# Nanobody substitutions at the interface with interferon lambda-1

Target, human interferon lambda-1: GPVPTSKPTTTGKGCHIGRFKSLSPQELASFKKARDALEESLKLKNWSCSSPVFPGNWDLRLLQVRERPVALEAELALTLKVLEAAAGPALEDVLDQPLHTLHHILSQLQACIQPQPTAGPRPRGRLHHWLHRLQEAPKKESAGCLEASVTFNLFRLLTRDLKYVADGNLCLRTSTHPEST

Starting nanobody, numbered sequentially: EVQLVESGGGLVQPGGSLRLSCAASGFTFDGSVLYWVRQAPGKGLEWVATIFWDDFQIYYVDSVKGRFTISRDNAKKSLYLQMNSLRAEDTAVYYCARTDGWFFRGFGSGVYFDYRGQGTLVTVSS

The predicted pose of the binder on its target:
Amino acid sequence: GPVPTSKPTTTGKGCHIGRFKSLSPQELASFKKARDALEESLKLKNWSCSSPVFPGNWDLRLLQVRERPVALEAELALTLKVLEAAAGPALEDVLDQPLHTLHHILSQLQACIQPQPTAGPRPRGRLHHWLHRLQEAPKKESAGCLEASVTFNLFRLLTRDLKYVADGNLCLRTSTHPEST
Amino acid sequence: EVQLVESGGGLVQPGGSLRLSCAASGFTFDGSVLYWVRQAPGKGLEWVATIFWDDFQIYYVDSVKGRFTISRDNAKKSLYLQMNSLRAEDTAVYYCARTDGWFFRGFGSGVYFDYRGQGTLVTVSS
């Protein structure tokens, strides 16, 4: 019989942005339940932010197409870090499926970024400013501020930011038939 | 640069209705959290309602729940407040507003609105 070969050395590891398509209604419902539970938990905390974690003009369309996955990766990574820290026994069950989904999205997104980690110049201007703010927020802001920020940003991430990356020029696979509606 | 222009205020009798509008320009409207706030004569600024960028999160101060409805039209870059069953206590100058951040419900501790319009006067009087 055929002898299995080692994994291919080809560059078939392209970015399949289509994998970041809109979530199913069931997945969105699980995120809505998680958001509602997190908001309820936040009512019991005395939280405030010294400055906005996400800039008020956070809109990935303001970035070059190649920059958008980098910004989304940072946004998603911060969201996961904060939600995992918030997932104590009271929130563990409601966050289980959402965290699993977010980890999956992050893994797929990181595969898109790794094929060209430093192909262009270092991030400058708007992207640099946004990344710096997200990197500094965990050092400067309370846990409550971080939890509130990612909780209230969650659906912008899931329904808009993810779509902008999926609609970018990195998605070259549009030849398939749209068999479902 | 950033501009917010309210309209639709006027004199109305108790139990009546008004619809306020806010035309926005100079910022990414469909990515912004927007607010209605009001200031009654001789009083401080009171938060009325908040709407997030895609209508998934809408919040109201308790005194207006069931009577007021906030909405947005991202294509027209417009924010609205439908006010029904108006009461004398609703008499105020109404402003639409945004901030360079956002908060869950109301102003939160230390929230500063960096942009608001000129306001539109609503008078509820018999």

All structures and outcomes were computational predictions, and none was measured in an assay.

## CDR2 and the neighbouring loops

The first candidate carried Y59R in CDR2. Judged against the starting design, its predicted hold on the target was far looser. Binder Y59 had lain against target E39 and hydrogen-bonded to it, whereas the arginine variant could not be placed reliably. Arginine can pair with glutamate, but a complementary charge apparently did not replace the fit of the tyrosine.

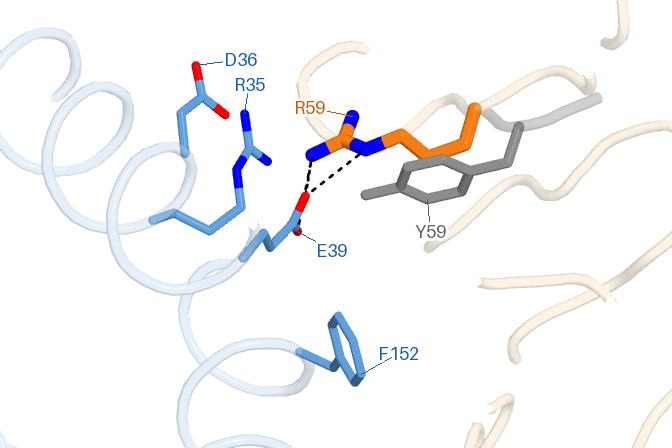
Close-up of Y59R, with the old side chain in gray, the new one in orange and target R35, D36, E39 and F152 in blue. Throughout, dashed lines are the polar contacts of just the one model drawn; the text goes by what most predictions agree on, which may be fewer bonds.

The D30G, W53L and D100V candidate, modelled with the target, was seemingly a much weaker binder. Binder D30 had formed salt bridges with target R61 and R160, W53 had rested on target R156, and D100 had shared a backbone hydrogen bond with target G56. No dependable pose emerged. Removing acids and an aromatic ring near these arginines was a plausible cause, although the individual effects were not separated.

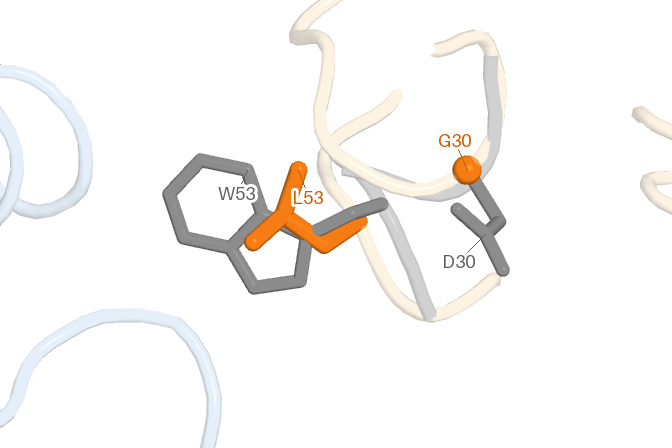
Close-up of D30G and W53L, with the earlier binder superimposed on the new pose.

Together, T28H, Y59N and W102M seemed to leave predicted affinity far lower. Binder T28 had touched target D59, Y59 had engaged target E39, and W102 had covered target A148, S149, F152 and N153. The new complex was too uncertain to interpret, but losing two large aromatic side chains may have removed too much packing surface.

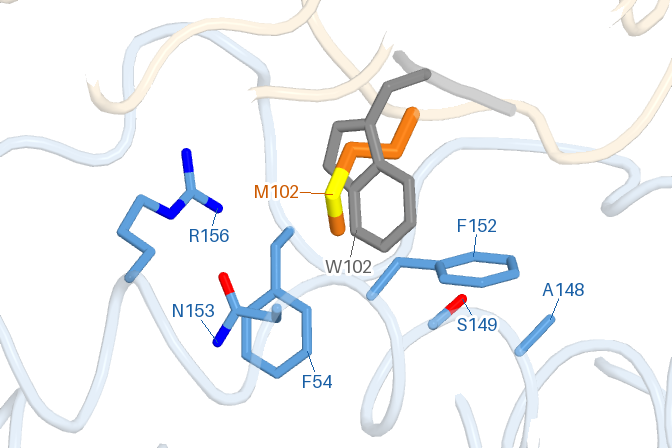
Close-up of W102M with target F54, A148, S149, F152, N153 and R156.

## CDR1 and the area around target R156

The G31N and G106F substitutions boosted predicted affinity, and this candidate became the best design so far. The backbone of binder G31 had hydrogen-bonded to target R156. N31 instead bonded to the backbone of target W58 and lay against target D59, a role suited to a short amide. Binder position 106 made no persistent contact before or after, and binder F104 lost its packing on target F152. The contacts pointed to N31, but neither substitution was tested alone.

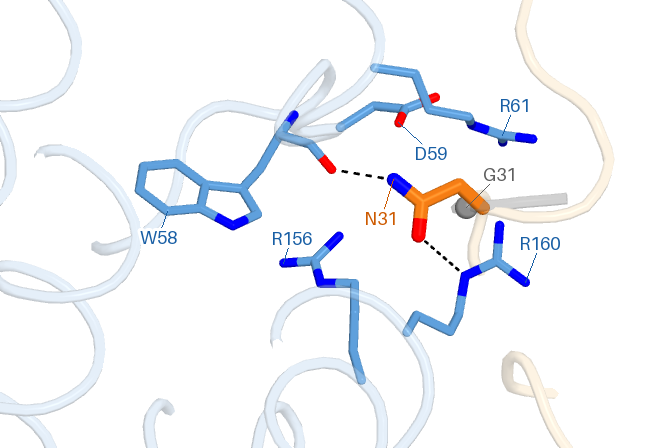
Close-up of G31N with target W58, D59, R61, R156 and R160.

With W53Y and Y59W added, the predicted hold was far looser than that of the best design so far. Binder W53 had packed against target N153 and R156, while Y53 hydrogen-bonded to R156 and also touched target R160. Binder W59 kept the hydrogen bond to target E39 and reached target F152. However, the pose shifted and binder F107 left target K43. The reasonable-looking new contacts did not explain so large a loss.

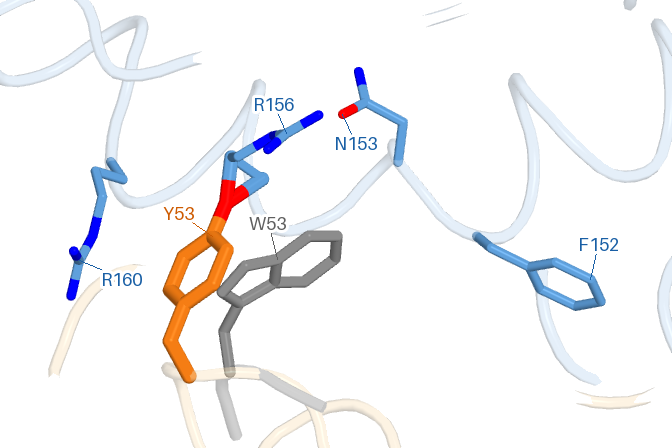
Close-up of W53Y with target F152, N153, R156 and R160.

The W53Q, W102E and F107Q candidate appeared to be a weaker binder in the modelled complex. Binder W102, which had lain on target S51 and P52, gave way to a glutamate that formed a salt bridge with target R156. In the shifted pose, binder Q53 met target R156 and R160. Binder Q107 only grazed target W47 and S48, whereas F107 had packed on target K43, W47 and F152. The new charge pair apparently did not make up for the lost aromatic packing.

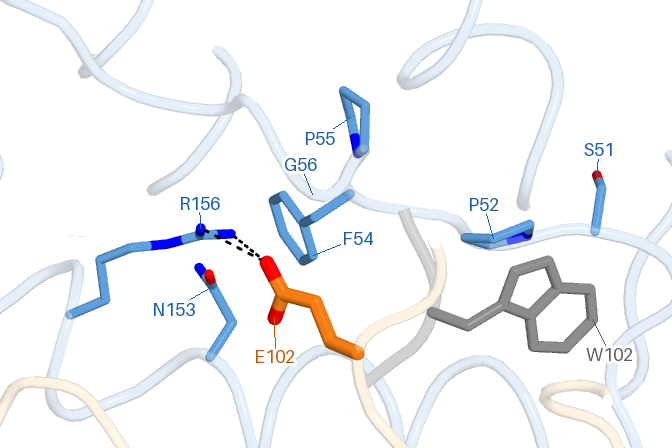
Close-up of W102E with target S51, P52, F54, N153 and R156.

## CDR3 and the surface around target F152

F56E, F103D and F107Y seemed to leave computed affinity about where it was, and were not carried forward. Binder E56 formed a salt bridge with target K32, which F56 had only brushed. Binder D103 lightly touched target W47 and F152, where F103 had made no lasting contact. Binder Y107 lost the packing of F107, while W102 gained contacts with target W47 and A148. These gains and losses may have cancelled.

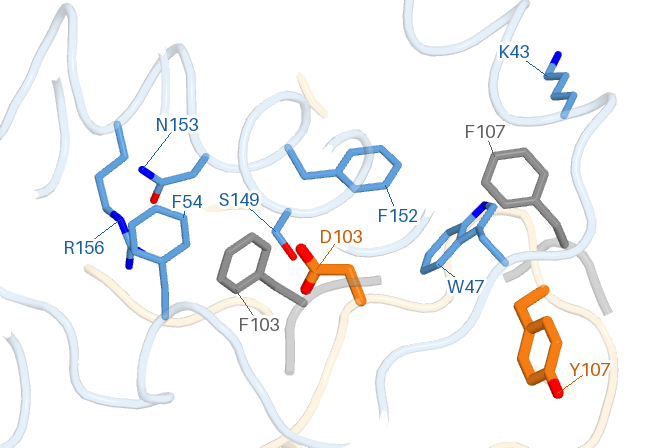
Close-up of F107Y and F103D with target residues including K43, W47 and F152.

The R105P substitution raised predicted affinity and joined N31 and F106 in the best design so far. Binder R105 had barely reached target W47, whereas P105 sat against target F152. Binder F104 also regained F152, and binder D30 and N31 added contacts with target R160, although F107 left target K43. As the only change, R105P accounted for the gain. Proline may have helped by offering a nonpolar ring, restricting the loop or removing a positive charge that had started out near target K43.

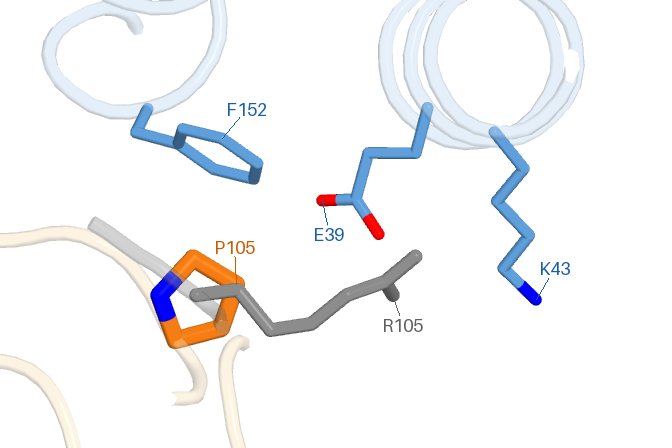
Close-up of R105P with target E39, K43 and F152.

The next candidate combined Q57S, W102E and F107Q. Its predicted hold was neither clearly firmer nor looser than that of the best design so far, which was retained. Binder S57 hydrogen-bonded to target R35, where Q57 had only packed. Binder W102 had covered target C49, S51 and P52, while E102 hydrogen-bonded to target S149 and the backbone of target V53 and F54. Binder Q107 grazed target W47. The pose shifted and binder D30 lost both salt bridges, which may have offset the new hydrogen bonds.

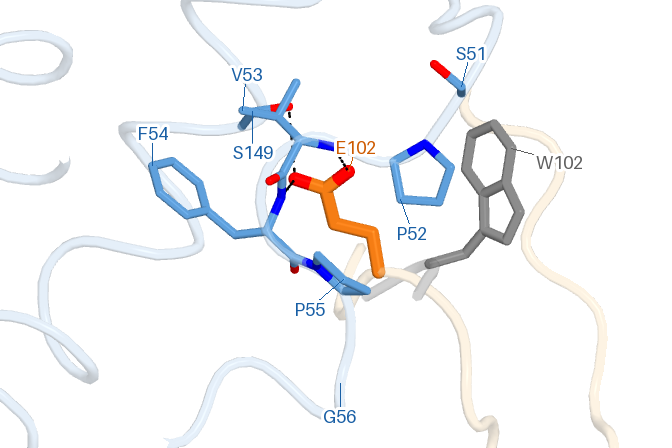
Close-up of W102E with target S51, P52, V53, F54 and S149.

Modelled with the target, the Y59G and F104I candidate was seemingly a far weaker binder, and it had no well-defined pose. Glycine removed the side chain that had bonded to target E39. Isoleucine replaced a flat ring that had lain among target W47, C49, A148 and F152. Either loss could have mattered, and the result agreed with the earlier sensitivity of binder position 59.

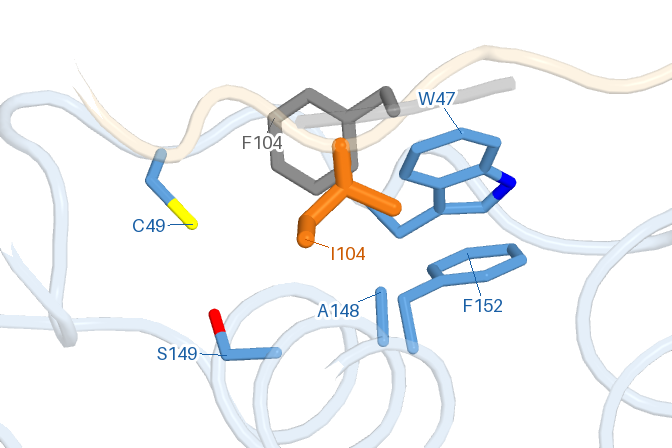
Close-up of F104I with target W47, C49, A148, S149 and F152.

## The target's arginine patch and the adjoining loop

W53Q with F107Q appeared to leave expected affinity lower. Binder Q53 touched target R156 and R160, as W53 had, and added a backbone hydrogen bond to R160. However, binder D30 and N31 lost their salt bridge and hydrogen bond to that arginine. Binder position 107 had no stable contact in either design, so W53Q was the likelier cause. A broad indole ring may support the arginine side chains better than a flexible amide.

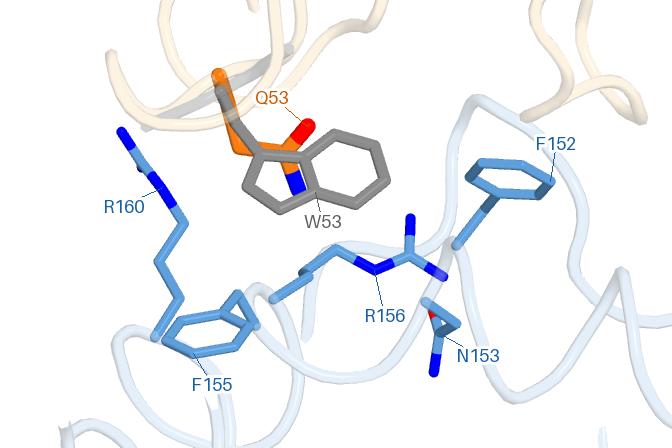
Close-up of W53Q with target F152, N153, F155, R156 and R160.

The D30E, W53D and D100N substitutions compromised predicted affinity. Binder E30 kept the salt bridge to target R61 but not the one to R160. Binder D53 paired with R160 instead, without the tryptophan's packing, and N100 lost the faint contacts of D100 with target P52 and G56. Binder N31 also lost its bond to the target W58 backbone. Adding negative charge near the arginines was apparently no substitute for the original arrangement.

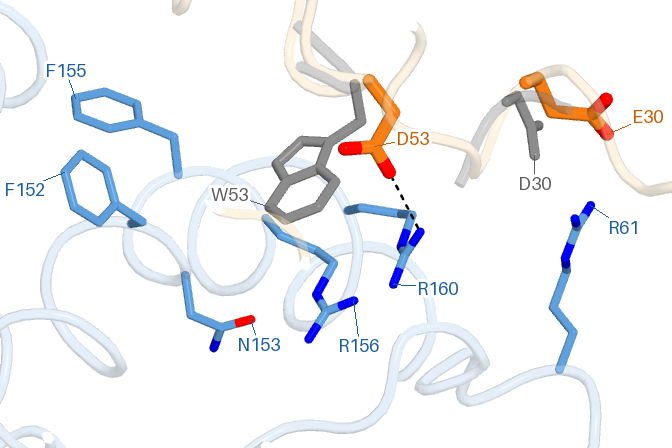
Close-up of W53D and D30E with target residues including R61, R156 and R160.

For the L34M, W102E and G110T candidate, the computed hold was looser than that of the best design so far. Binder E102 only skimmed target C49 and P52, where W102 had packed against both and against S51. Binder positions 34 and 110 had no regular target contact before or after. Reduced packing on the target loop was the simplest explanation, though indirect effects of the other two changes remained possible.

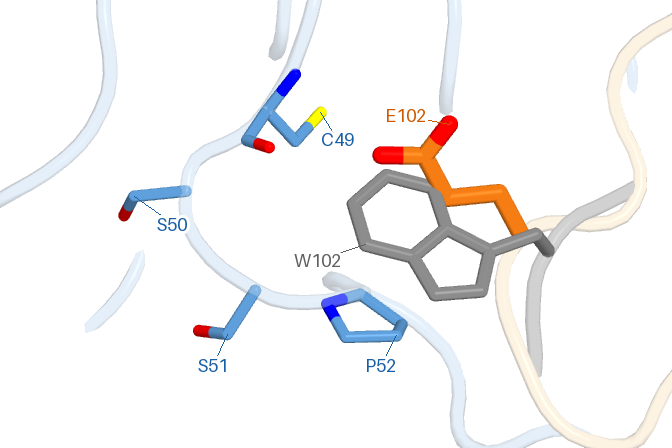
Close-up of W102E with target C49, S50, S51 and P52.

## The CDR2 and CDR3 flanks

The D30Q, Q57K and Y59R candidate was seemingly a much weaker binder when modelled, and no trustworthy placement was found. It removed the binder acid that paired with target R61 and R160, put a positive charge where Q57 had met target R35, and replaced the tyrosine at target E39. Y59R alone had been enough for a large loss in the starting design, so the part played by the other two was unclear.

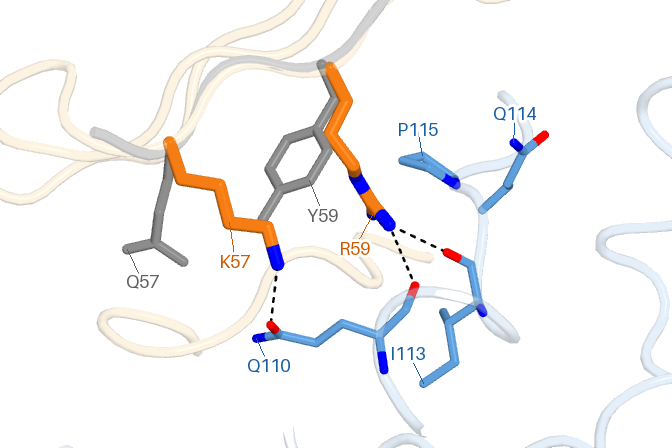
Close-up of Y59R and Q57K, with the earlier binder superimposed on the new pose and target Q110, I113, Q114 and P115 drawn.

Q57S, F107Q and G108L seemed to leave predicted affinity higher, and all three entered the best design so far. Binder S57 replaced packing on target R35 with a hydrogen bond. Binder Q107 lay against target W47 and bonded to its backbone, whereas F107 had been disengaged. L108, like the glycine before it, made no steady contact. Elsewhere, binder D54, F56 and F106 gained packing on target F155, L28 and F152, respectively. Q57S and F107Q had brought no net gain alongside W102E, so their value may have depended on keeping W102 or adding L108.

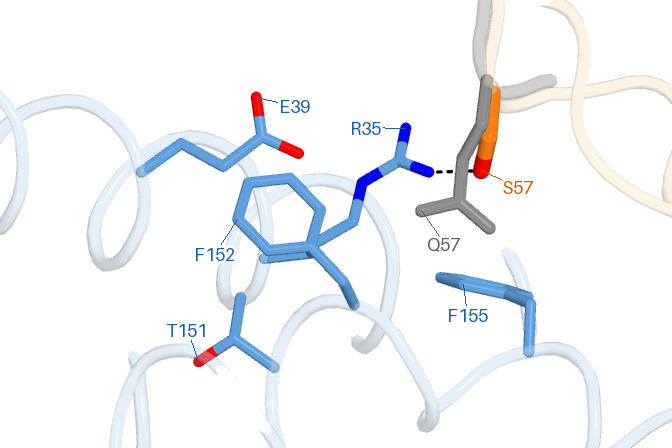
Close-up of Q57S with target R35, E39, T151, F152 and F155.

The D54Q, W102F and Q107G substitutions severely compromised predicted affinity and were discarded. Binder Q54 barely reached target T159, whereas D54 had rested on target F155, and G107 lost the contacts with target W47. Binder F102 packed broadly on target W47, C49, P52, A148 and S149, but the pose shifted and binder D30 lost its salt bridges to target R61 and R160. Local packing apparently did not compensate for the wider losses.

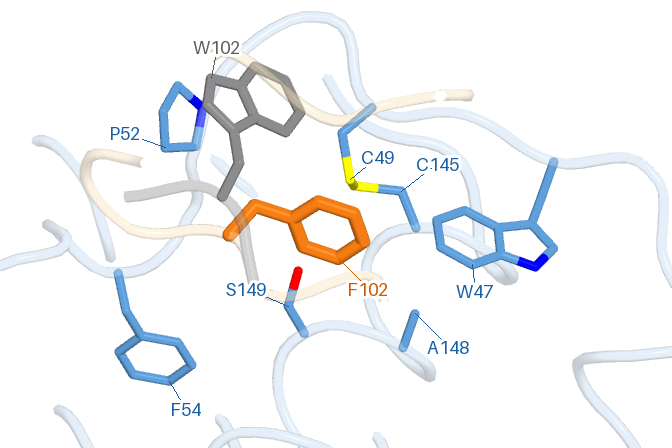
Close-up of W102F with target W47, C49, P52, F54, A148 and S149.

## The whole interface

The best design overall carried G31N, Q57S, R105P, G106F, F107Q and G108L. It was predicted to bind far better than the starting nanobody, with a confidently modelled interface.

Final sequence: EVQLVESGGGLVQPGGSLRLSCAASGFTFDNSVLYWVRQAPGKGLEWVATIFWDDFSIYYVDSVKGRFTISRDNAKKSLYLQMNSLRAEDTAVYYCARTDGWFFPFQLSGVYFDYRGQGTLVTVSS

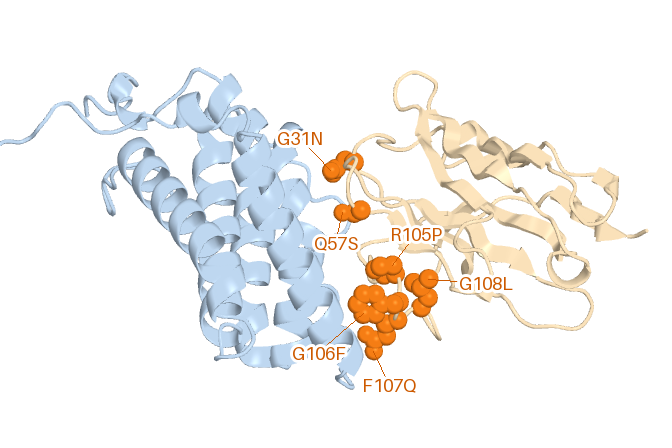
The final complex, with the target in pale blue, the binder in pale orange and the side chains that differ from the start as orange spheres.

The predictions favored a binder that met target R61, R156 and R160 with an aspartate at position 30 and a tryptophan at 53, supported by an asparagine at 31 that reached the target W58 backbone. They favored tyrosine at binder position 59 against target E39, and accommodated a small hydroxyl side chain at 57 beside target R35. In CDR3, the preferred surface was largely nonpolar: binder W102 lay on target C49, S51 and P52, and binder F103, F104, P105 and F106 gathered around target F152. An amide at binder position 107 bonded to the target W47 backbone. Among the retained substitutions, only R105P was tested alone.

The predictions argued against replacing binder Y59, W53 or D30, since every candidate that did so fared worse, although usually with other changes present. They also disfavored arginine at binder position 105 relative to proline. No candidate that traded an interface aromatic for a charged residue improved predicted affinity, even when a new salt bridge formed.